The starting design is a nanobody set against a DUF6916 domain-containing protein from Sphingomonas.

Target sequence: MTALCLSDFAAGTIYDVSGGDAAYPLTLHKAQALSDSGREGGSFRLEFLGPGEPVLPQGTYRFTRGGEDGHEIFIVPVAREADNIRYEAVFY

Starting nanobody: QVQLVESGGGLVQPGGRLRLSCAASGFTSSWVVMQWYRQSPGTERELVAAIDLGLDVTDYGDSVKGRFTISRDNAKTTVYLEMNSLKPEDTATYYCSAREGFSRYWGRGTQVTVSS

Co-folded model of the target and the binder:
């Protein structure tokens, strides 16, 4: 059993994000270490940017890169920018 | 209606180069992710390259990184795949794909054959 860690993520990665049959594009904008919480795989946060509409509701989505086996990540929309939405995932 | 039309495929020798084009039309959103996929007979479709037209960010499959470059024209209506240092393993049908919101679209594909 291998927990996700910060090194599994690289800024600039373009993901297919799905909660069912449909997919939504999110681009990883920032991956940042956080203070240690004892979590296996370390503590970190991810910021994703996506289209300004529609907004993905908070929830757990499957993140895949080009049809590969993906990761299930809980994200929250945290800001609306002029032409995009910023989402956050926290692993703590 | 979204349309994606690929062109530029062909026969080329190992070590050669080709440039593929995907002409895109019919999008209703300004935020689109364009992708190139490829498929050889008997294999699953494989991501080659992607460009997020909203952010101008590019991403590549591991097998082509450093050899292929995805780009777009200024109007963001045509996406290109520059393929250098081609290998027999690159032989495949290449498909343009687009992601607009929850929708995914595919072109009909263009054949690339790398052979002596």

All structures and binding outcomes here are computed predictions, not measurements. Numbering runs sequentially along each chain rather than following an antibody scheme.

The nanobody lies across the target's strands and neighboring loops. Its CDR1 meets target I14, P25 and P51, while CDR2 covers target I14, T27 and L49. From CDR3, R99 and R104 form salt bridges with target D16, and F102 rests against target Y24 and P54. Framework residues reach the target loop carrying R65 and G66. Every mutation below is in the nanobody.

## Step 1: W31→Q/L55→F/D59→P

W31 lies against target G50, P51 and N84, and L55 against target T27 and L49. D59 hydrogen-bonds to the backbone of target I14 and pairs with target R65. The variant is predicted to bind much more weakly and has no reliable pose. Proline removes the charge pair and may distort the strand, though any of the mutations could be responsible.

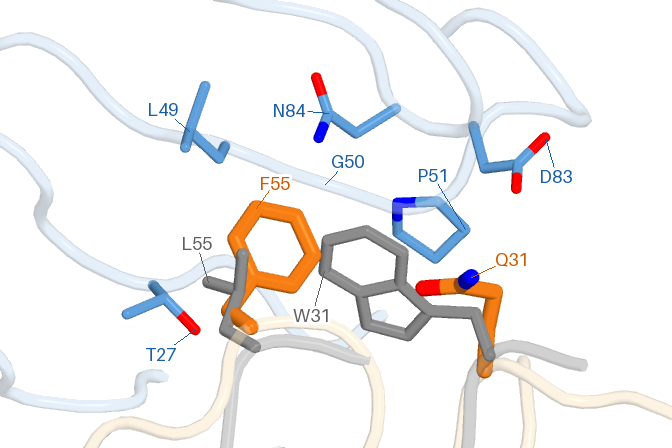
W31→Q/L55→F near target T27, L49, P51 and N84, with old side chains gray, new ones orange and target residues blue. The close-ups each come from a single predicted structure, whose polar contacts are dashed; the text follows the consensus of the predictions, so the two can differ.

## Step 2: D52→P/L55→H/R104→P

D52 touches target I14 and hydrogen-bonds to target T27, L55 leans on target T27 and L49, and R104 pairs with target D16. The combination is predicted to be strongly deleterious, and its placement is uncertain. Prolines cannot supply those polar interactions and may strain both loops.

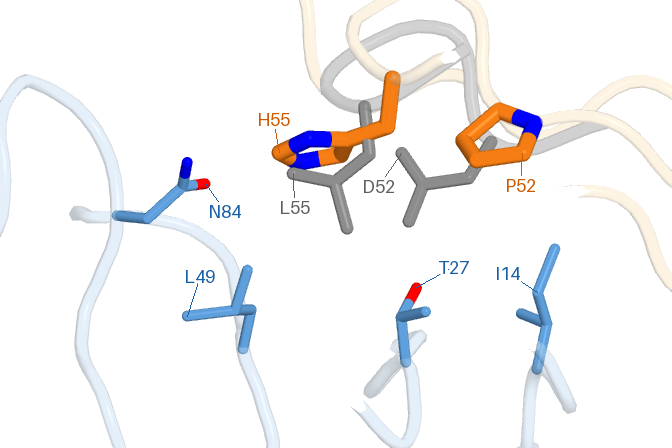
D52→P/L55→H beside target I14, T27 and L49.

## Step 3: A50→T/D52→W/G101→W

A50 grazes target I14, D52 bonds to target T27, and G101 skims target A23, Y24 and P25. Much weaker binding is predicted, with no dependable pose. All these side chains grow, so crowding is a plausible cause.

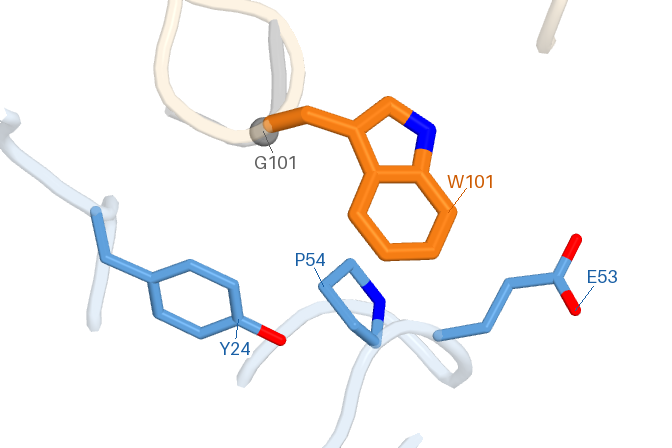
G101→W, overlaid on the earlier pose, near target Y24, E53 and P54.

## Step 4: W31→L/R99→W/F102→I

W31 covers target G50, P51 and N84. R99 pairs with target D16 and touches target A23, while F102 contacts target A22, Y24, P54 and L56. This variant is predicted to bind more tightly and becomes the best design so far.

L31 makes no lasting contact, but its neighbor V32 now meets target P51. W99 gives up the salt bridge and lies on target A23 and P25, and I102 keeps only target Y24 and P54. Nearby, A50 settles onto target I14 as D52 leaves it. An aromatic ring against proline is often favorable and may explain the gain, although no mutation is tested alone.

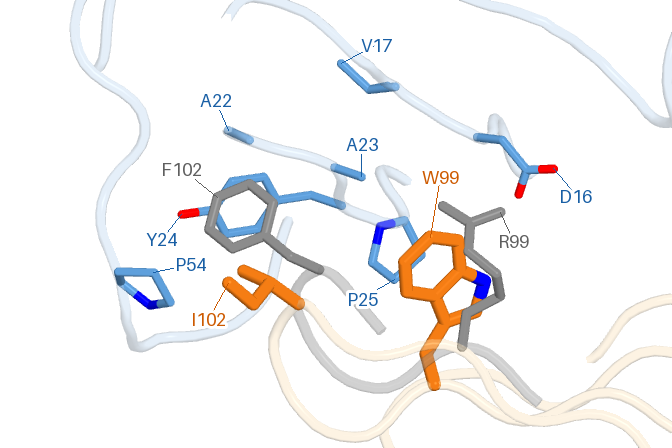
R99→W/F102→I among target D16, A23, Y24, P25 and P54.

## Step 5: L55→I/D59→K/R104→G

L55 contacts target T27 and L49, D59 engages target T13, I14 and R65, and R104 pairs with target D16. These mutations are predicted to be highly deleterious, leaving no trustworthy pose. Lysine would face target R65 with a like charge and glycine cannot form a salt bridge, so electrostatics probably contribute.

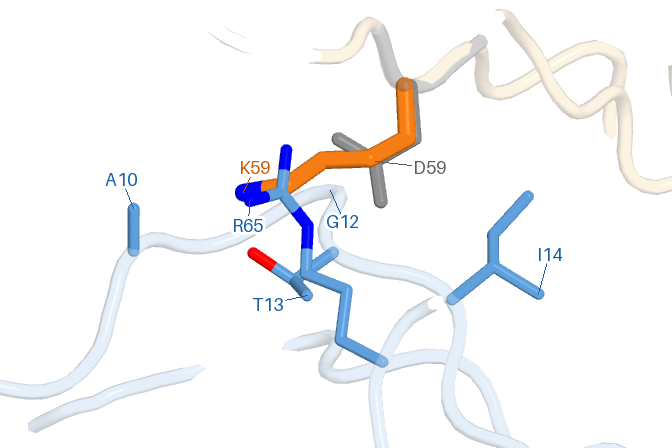
D59→K, overlaid on the earlier pose, near target T13, I14 and R65.

## Step 6: V57→L/D59→S/I102→T

V57 sits on target G12 and T27, D59 bonds to target I14 and R65, and I102 touches target Y24 and P54. The design is predicted to bind far more weakly. L57 keeps only target G12, and S59 merely brushes the target strand, without aspartate's bonds. T102 retains its partners but offers less nonpolar surface. These losses probably add up.

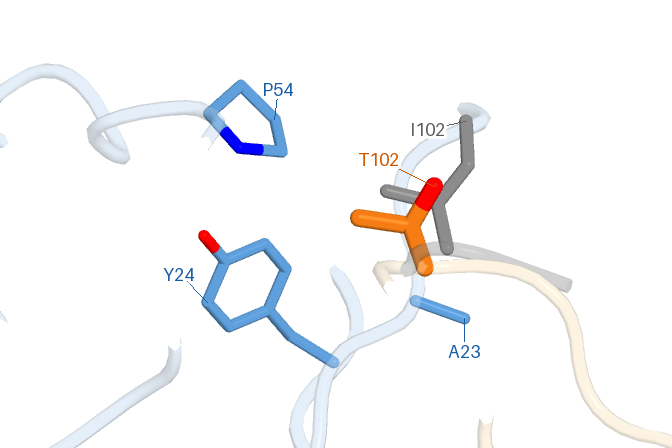
I102→T beside target A23, Y24 and P54.

## Step 7: I51→D/L55→E/G101→R

I51 just reaches target I14, L55 rests on target T27 and L49, and G101 grazes target P25. The prediction is for much weaker binding, without a settled pose. Charges are costly to bury, and I51 usually points into a nanobody's core, where aspartate could disturb the fold.

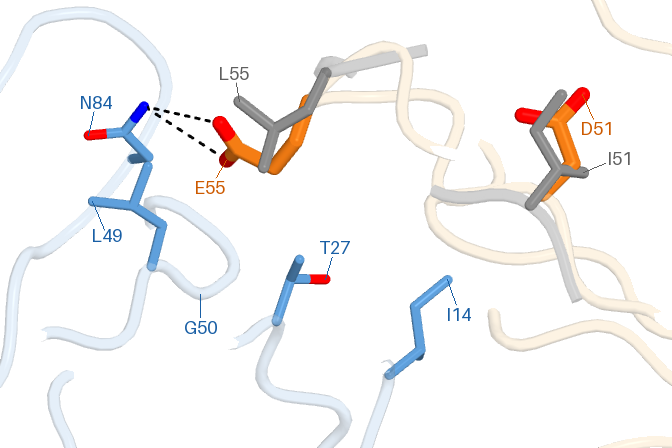
I51→D/L55→E near target I14, T27 and L49.

## Step 8: G54→D/W99→R/I102→F

G54 has no consistent target contact, W99 lies on target A23 and P25, and I102 on target Y24 and P54. The set is predicted to be strongly deleterious, and no clear pose emerges. Positions 99 and 102 simply regain their starting residues, so suspicion falls on the new aspartate or on losing tryptophan in this altered background.

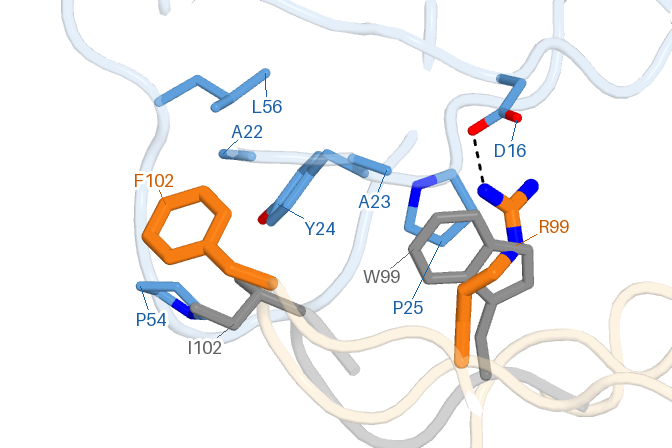
W99→R/I102→F among target D16, A23, Y24, P25 and P54.

## Step 9: G54→I/D59→N/I102→F

G54 makes no regular contact, D59 engages target T13, I14 and R65, and I102 touches target Y24 and P54. The variant is predicted to bind more tightly, making it the best design so far.

I54 lightly touches target D83 and N84. N59 loses the salt bridge but hydrogen-bonds to the backbone of target G12 and I14, as an amide that both donates and accepts can. F102 spreads over target A22, Y24, P54, V55 and L56, and its backbone bonds to that of target A23. D52 regains target I14 and W99 reaches target D16, while A50 and V57 lose target I14 and T27, respectively. Broader packing and backbone bonding are likely contributors, but their shares cannot be separated.

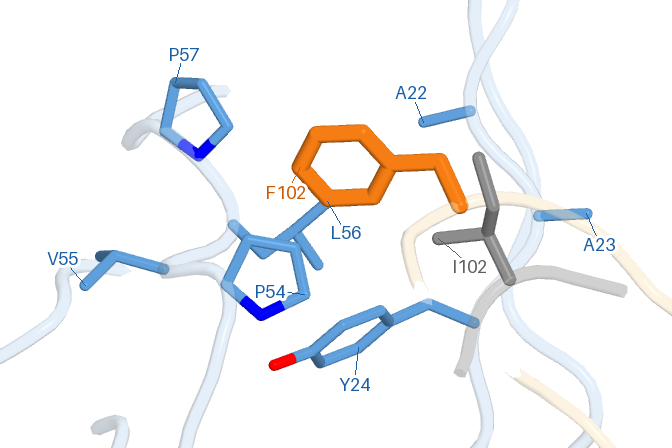
I102→F against target A22, A23, Y24, P54, V55 and L56.

## Step 10: V33→I/W99→K/G101→W

V33 contacts target I14 and P25, W99 spans target D16, A23, Y24 and P25, and G101 skims target A23, Y24 and P54. Binding is predicted to be far weaker, with no credible placement. Lysine lacks the flat ring, and the other mutations may overfill the interface.

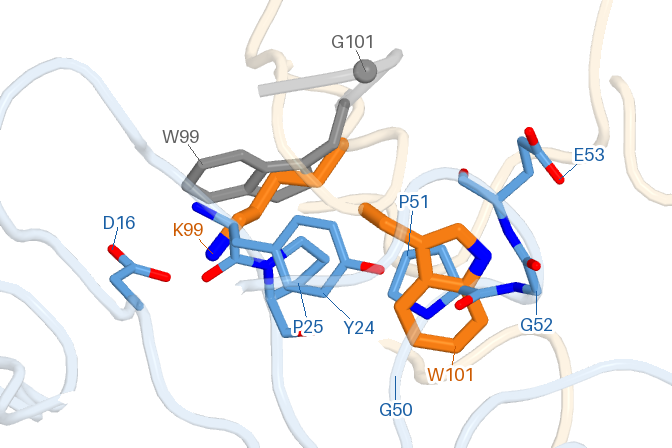
W99→K/G101→W, overlaid on the earlier pose, near target D16, Y24, P25 and P51.

## Step 11: S103→N

S103 makes only glancing contact with target A23. The mutation is predicted to be deleterious. N103 touches the same residue just as lightly, so the contacts do not explain the loss.

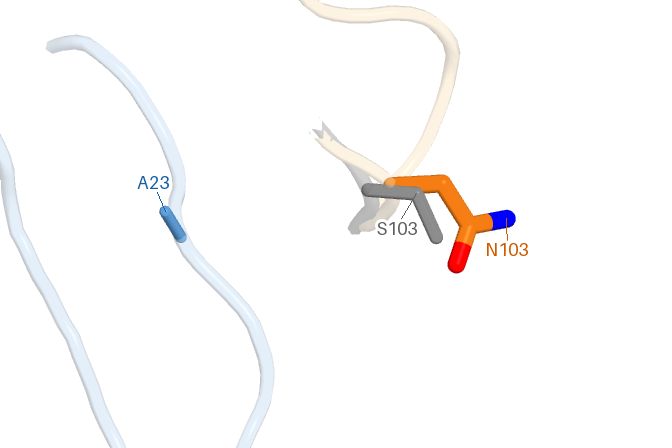
S103→N beside target A23.

## Step 12: I51→V/I54→L/R104→T

I51 grazes target I14, I54 brushes target D83 and N84, and R104 pairs with target D16. This variant is predicted to bind much more weakly and cannot be placed reliably. The isoleucine replacements are conservative, which makes the missing salt bridge the likeliest, though unproven, cause.

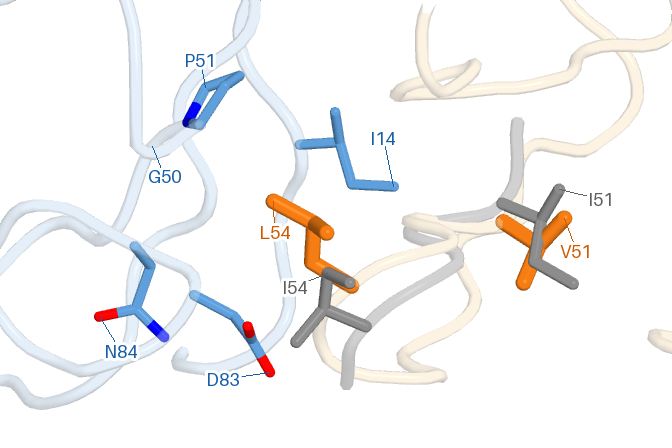
I51→V/I54→L near target I14, D83 and N84.

## Step 13: D52→Y

D52 rests on target I14 and hydrogen-bonds to target T27. On its own, this mutation is predicted to be strongly deleterious, with no convincing pose. Tyrosine is probably too large to reproduce the short polar link. Proline and tryptophan would also remove that link, consistent with steps 2 and 3.

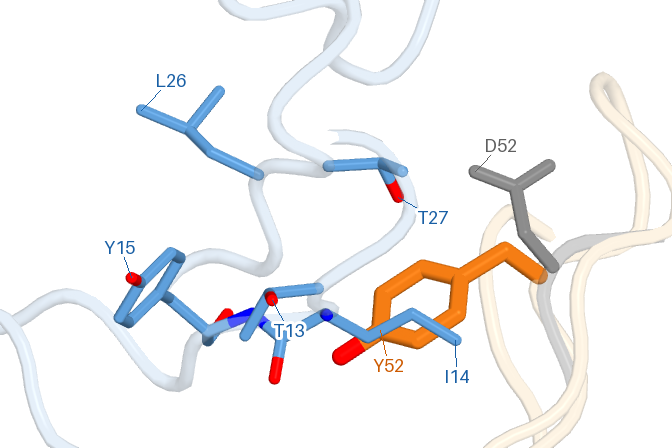
D52→Y, overlaid on the earlier pose, near target T13, I14 and T27.

## Step 14: W99→Y

W99 lies against target D16, A23, Y24 and P25. The substitution is predicted to be beneficial and is carried forward in the best design so far. Y99 keeps the packing on target A23, Y24 and P25 and adds a hydrogen bond to target D16. Elsewhere, Y37 meets target G66 and F102 extends to target P57. Tyrosine seems to suit a site that is part nonpolar surface and part carboxylate.

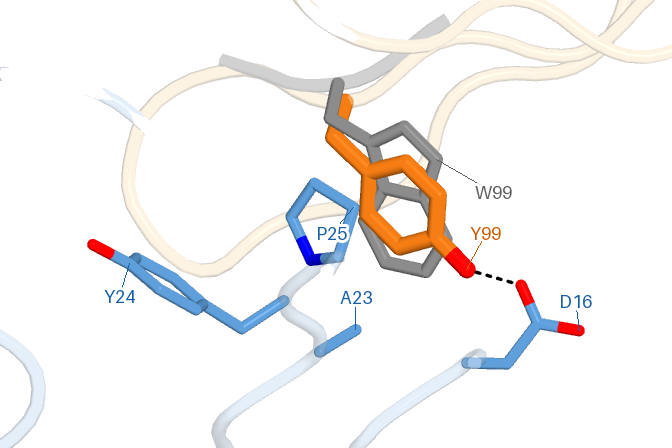
W99→Y with target D16, A23, Y24 and P25.

## Step 15: S29→N/I54→H/R104→N

S29 lightly touches target E53, I54 brushes target D83 and N84, and R104 pairs with target D16. Much weaker binding is predicted, and the pose is unresolved. The other positions are peripheral, so loss of the arginine is again a reasonable suspect.

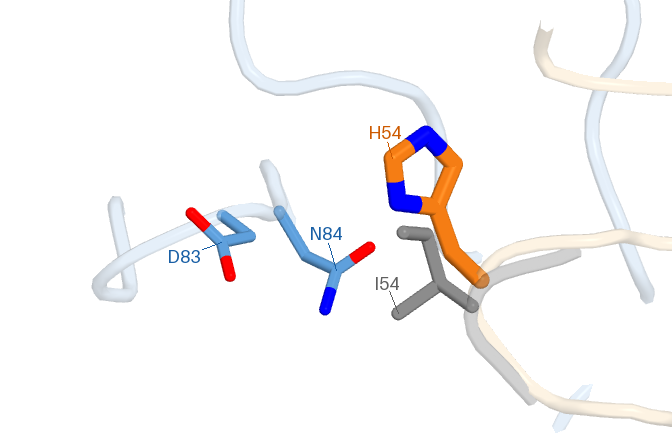
I54→H near target D83 and N84.

## Step 16: I54→V/Y99→P/F102→Q

I54 grazes target D83 and N84, Y99 bonds to target D16 and covers target A23 to P25, and F102 lies on target A22, Y24 and P54 to P57. The combination is predicted to be highly deleterious and yields no firm pose. Removing both aromatic rings probably strips away much of CDR3's packing, and proline may also bend the loop.

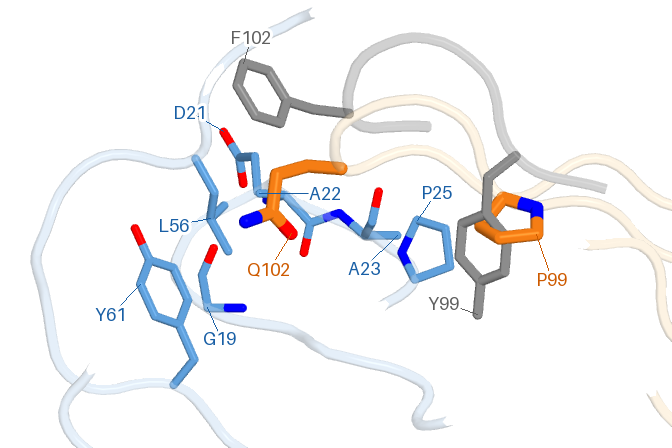
Y99→P/F102→Q, overlaid on the earlier pose, near target A22, A23, P25 and L56.

## Step 17: Y99→R

Y99 hydrogen-bonds to target D16 and rests on target A23, Y24 and P25. Restoring the starting arginine is predicted to make binding far weaker, with no reliable pose. Arginine pairs with target D16 in the starting design, but here a possible salt bridge apparently cannot replace the ring. Steps 8 and 10 fit this reading.

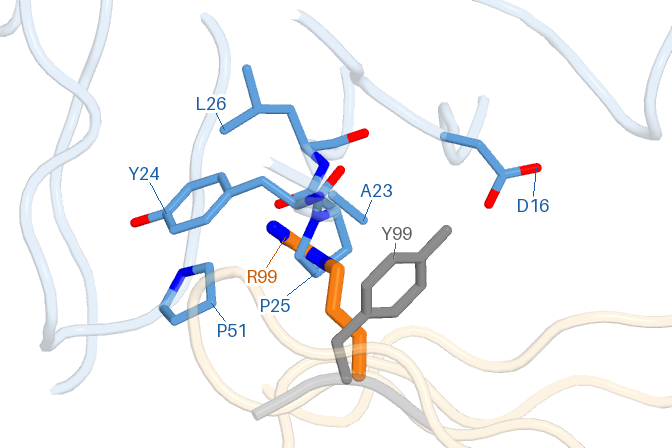
Y99→R, overlaid on the earlier pose, near target D16, A23, Y24 and P25.

## Step 18: Q35→Y/V57→N/F102→L

Q35 hydrogen-bonds to target D16, V57 touches target G12, and F102 covers target A22, Y24 and P54 to P57. The variant is predicted to bind much more weakly. Y35 still bonds to target D16 and adds contact with target I14, and N57 stays on target G12. L102 keeps the backbone bond to target A23 but loses target V55, L56 and P57, while Y37 leaves target G66. Reduced packing may be the cause, though step 4 shows that a smaller residue at 102 can be accommodated.

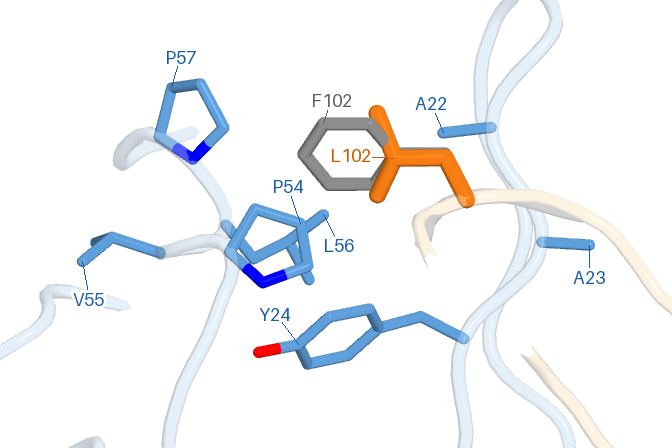
F102→L beside target A22, Y24 and the P54 to P57 loop.

## The resulting design

The best design overall comes from step 14. It carries W31→L/G54→I/D59→N/R99→Y relative to the start, with F102 restored. It has a confidently modeled interface and is predicted to bind much more tightly than the starting nanobody.

Final nanobody: QVQLVESGGGLVQPGGRLRLSCAASGFTSSLVVMQWYRQSPGTERELVAAIDLILDVTNYGDSVKGRFTISRDNAKTTVYLEMNSLKPEDTATYYCSAYEGFSRYWGRGTQVTVSS

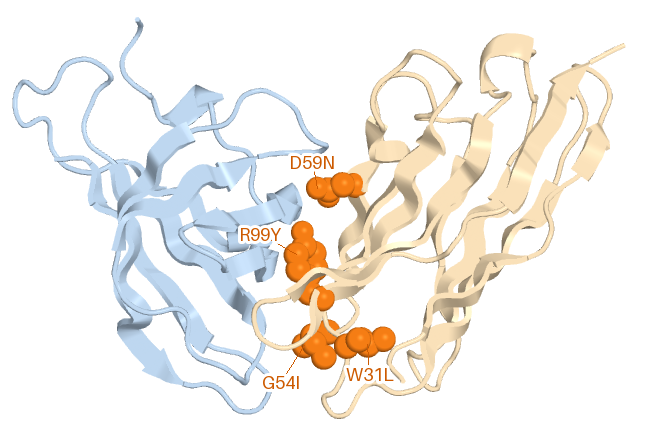
The whole final complex, with the target pale blue, the nanobody pale orange and side chains that differ from the start as orange spheres.

## What this target wants

The predictions favor an aromatic residue at nanobody position 99, preferably tyrosine, which covers target A23 to P25 while bonding to target D16. That aspartate also engages nanobody Q35, Y37 and R104. Phenylalanine at 102 gives the broadest coverage of target Y24 and the P54 to P57 loop, although its benefit is never isolated.

In CDR2, the models favor compact polar residues: D52 for target T27 and N59 for the backbone of target G12 and I14. Nonpolar nanobody residues surround them, with V33 and A50 on target I14, L55 on target T27 and L49, and V57 on target G12. Nanobody L47 and Y60 hold the target's R65 and G66 loop.

The clearest things to avoid, each predicted to be deleterious alone, are tyrosine at nanobody position 52, a return to arginine at 99 and asparagine at 103. The predictions also disfavor replacing L55 or R104, enlarging G101 and introducing prolines, but that evidence comes only from combined mutations.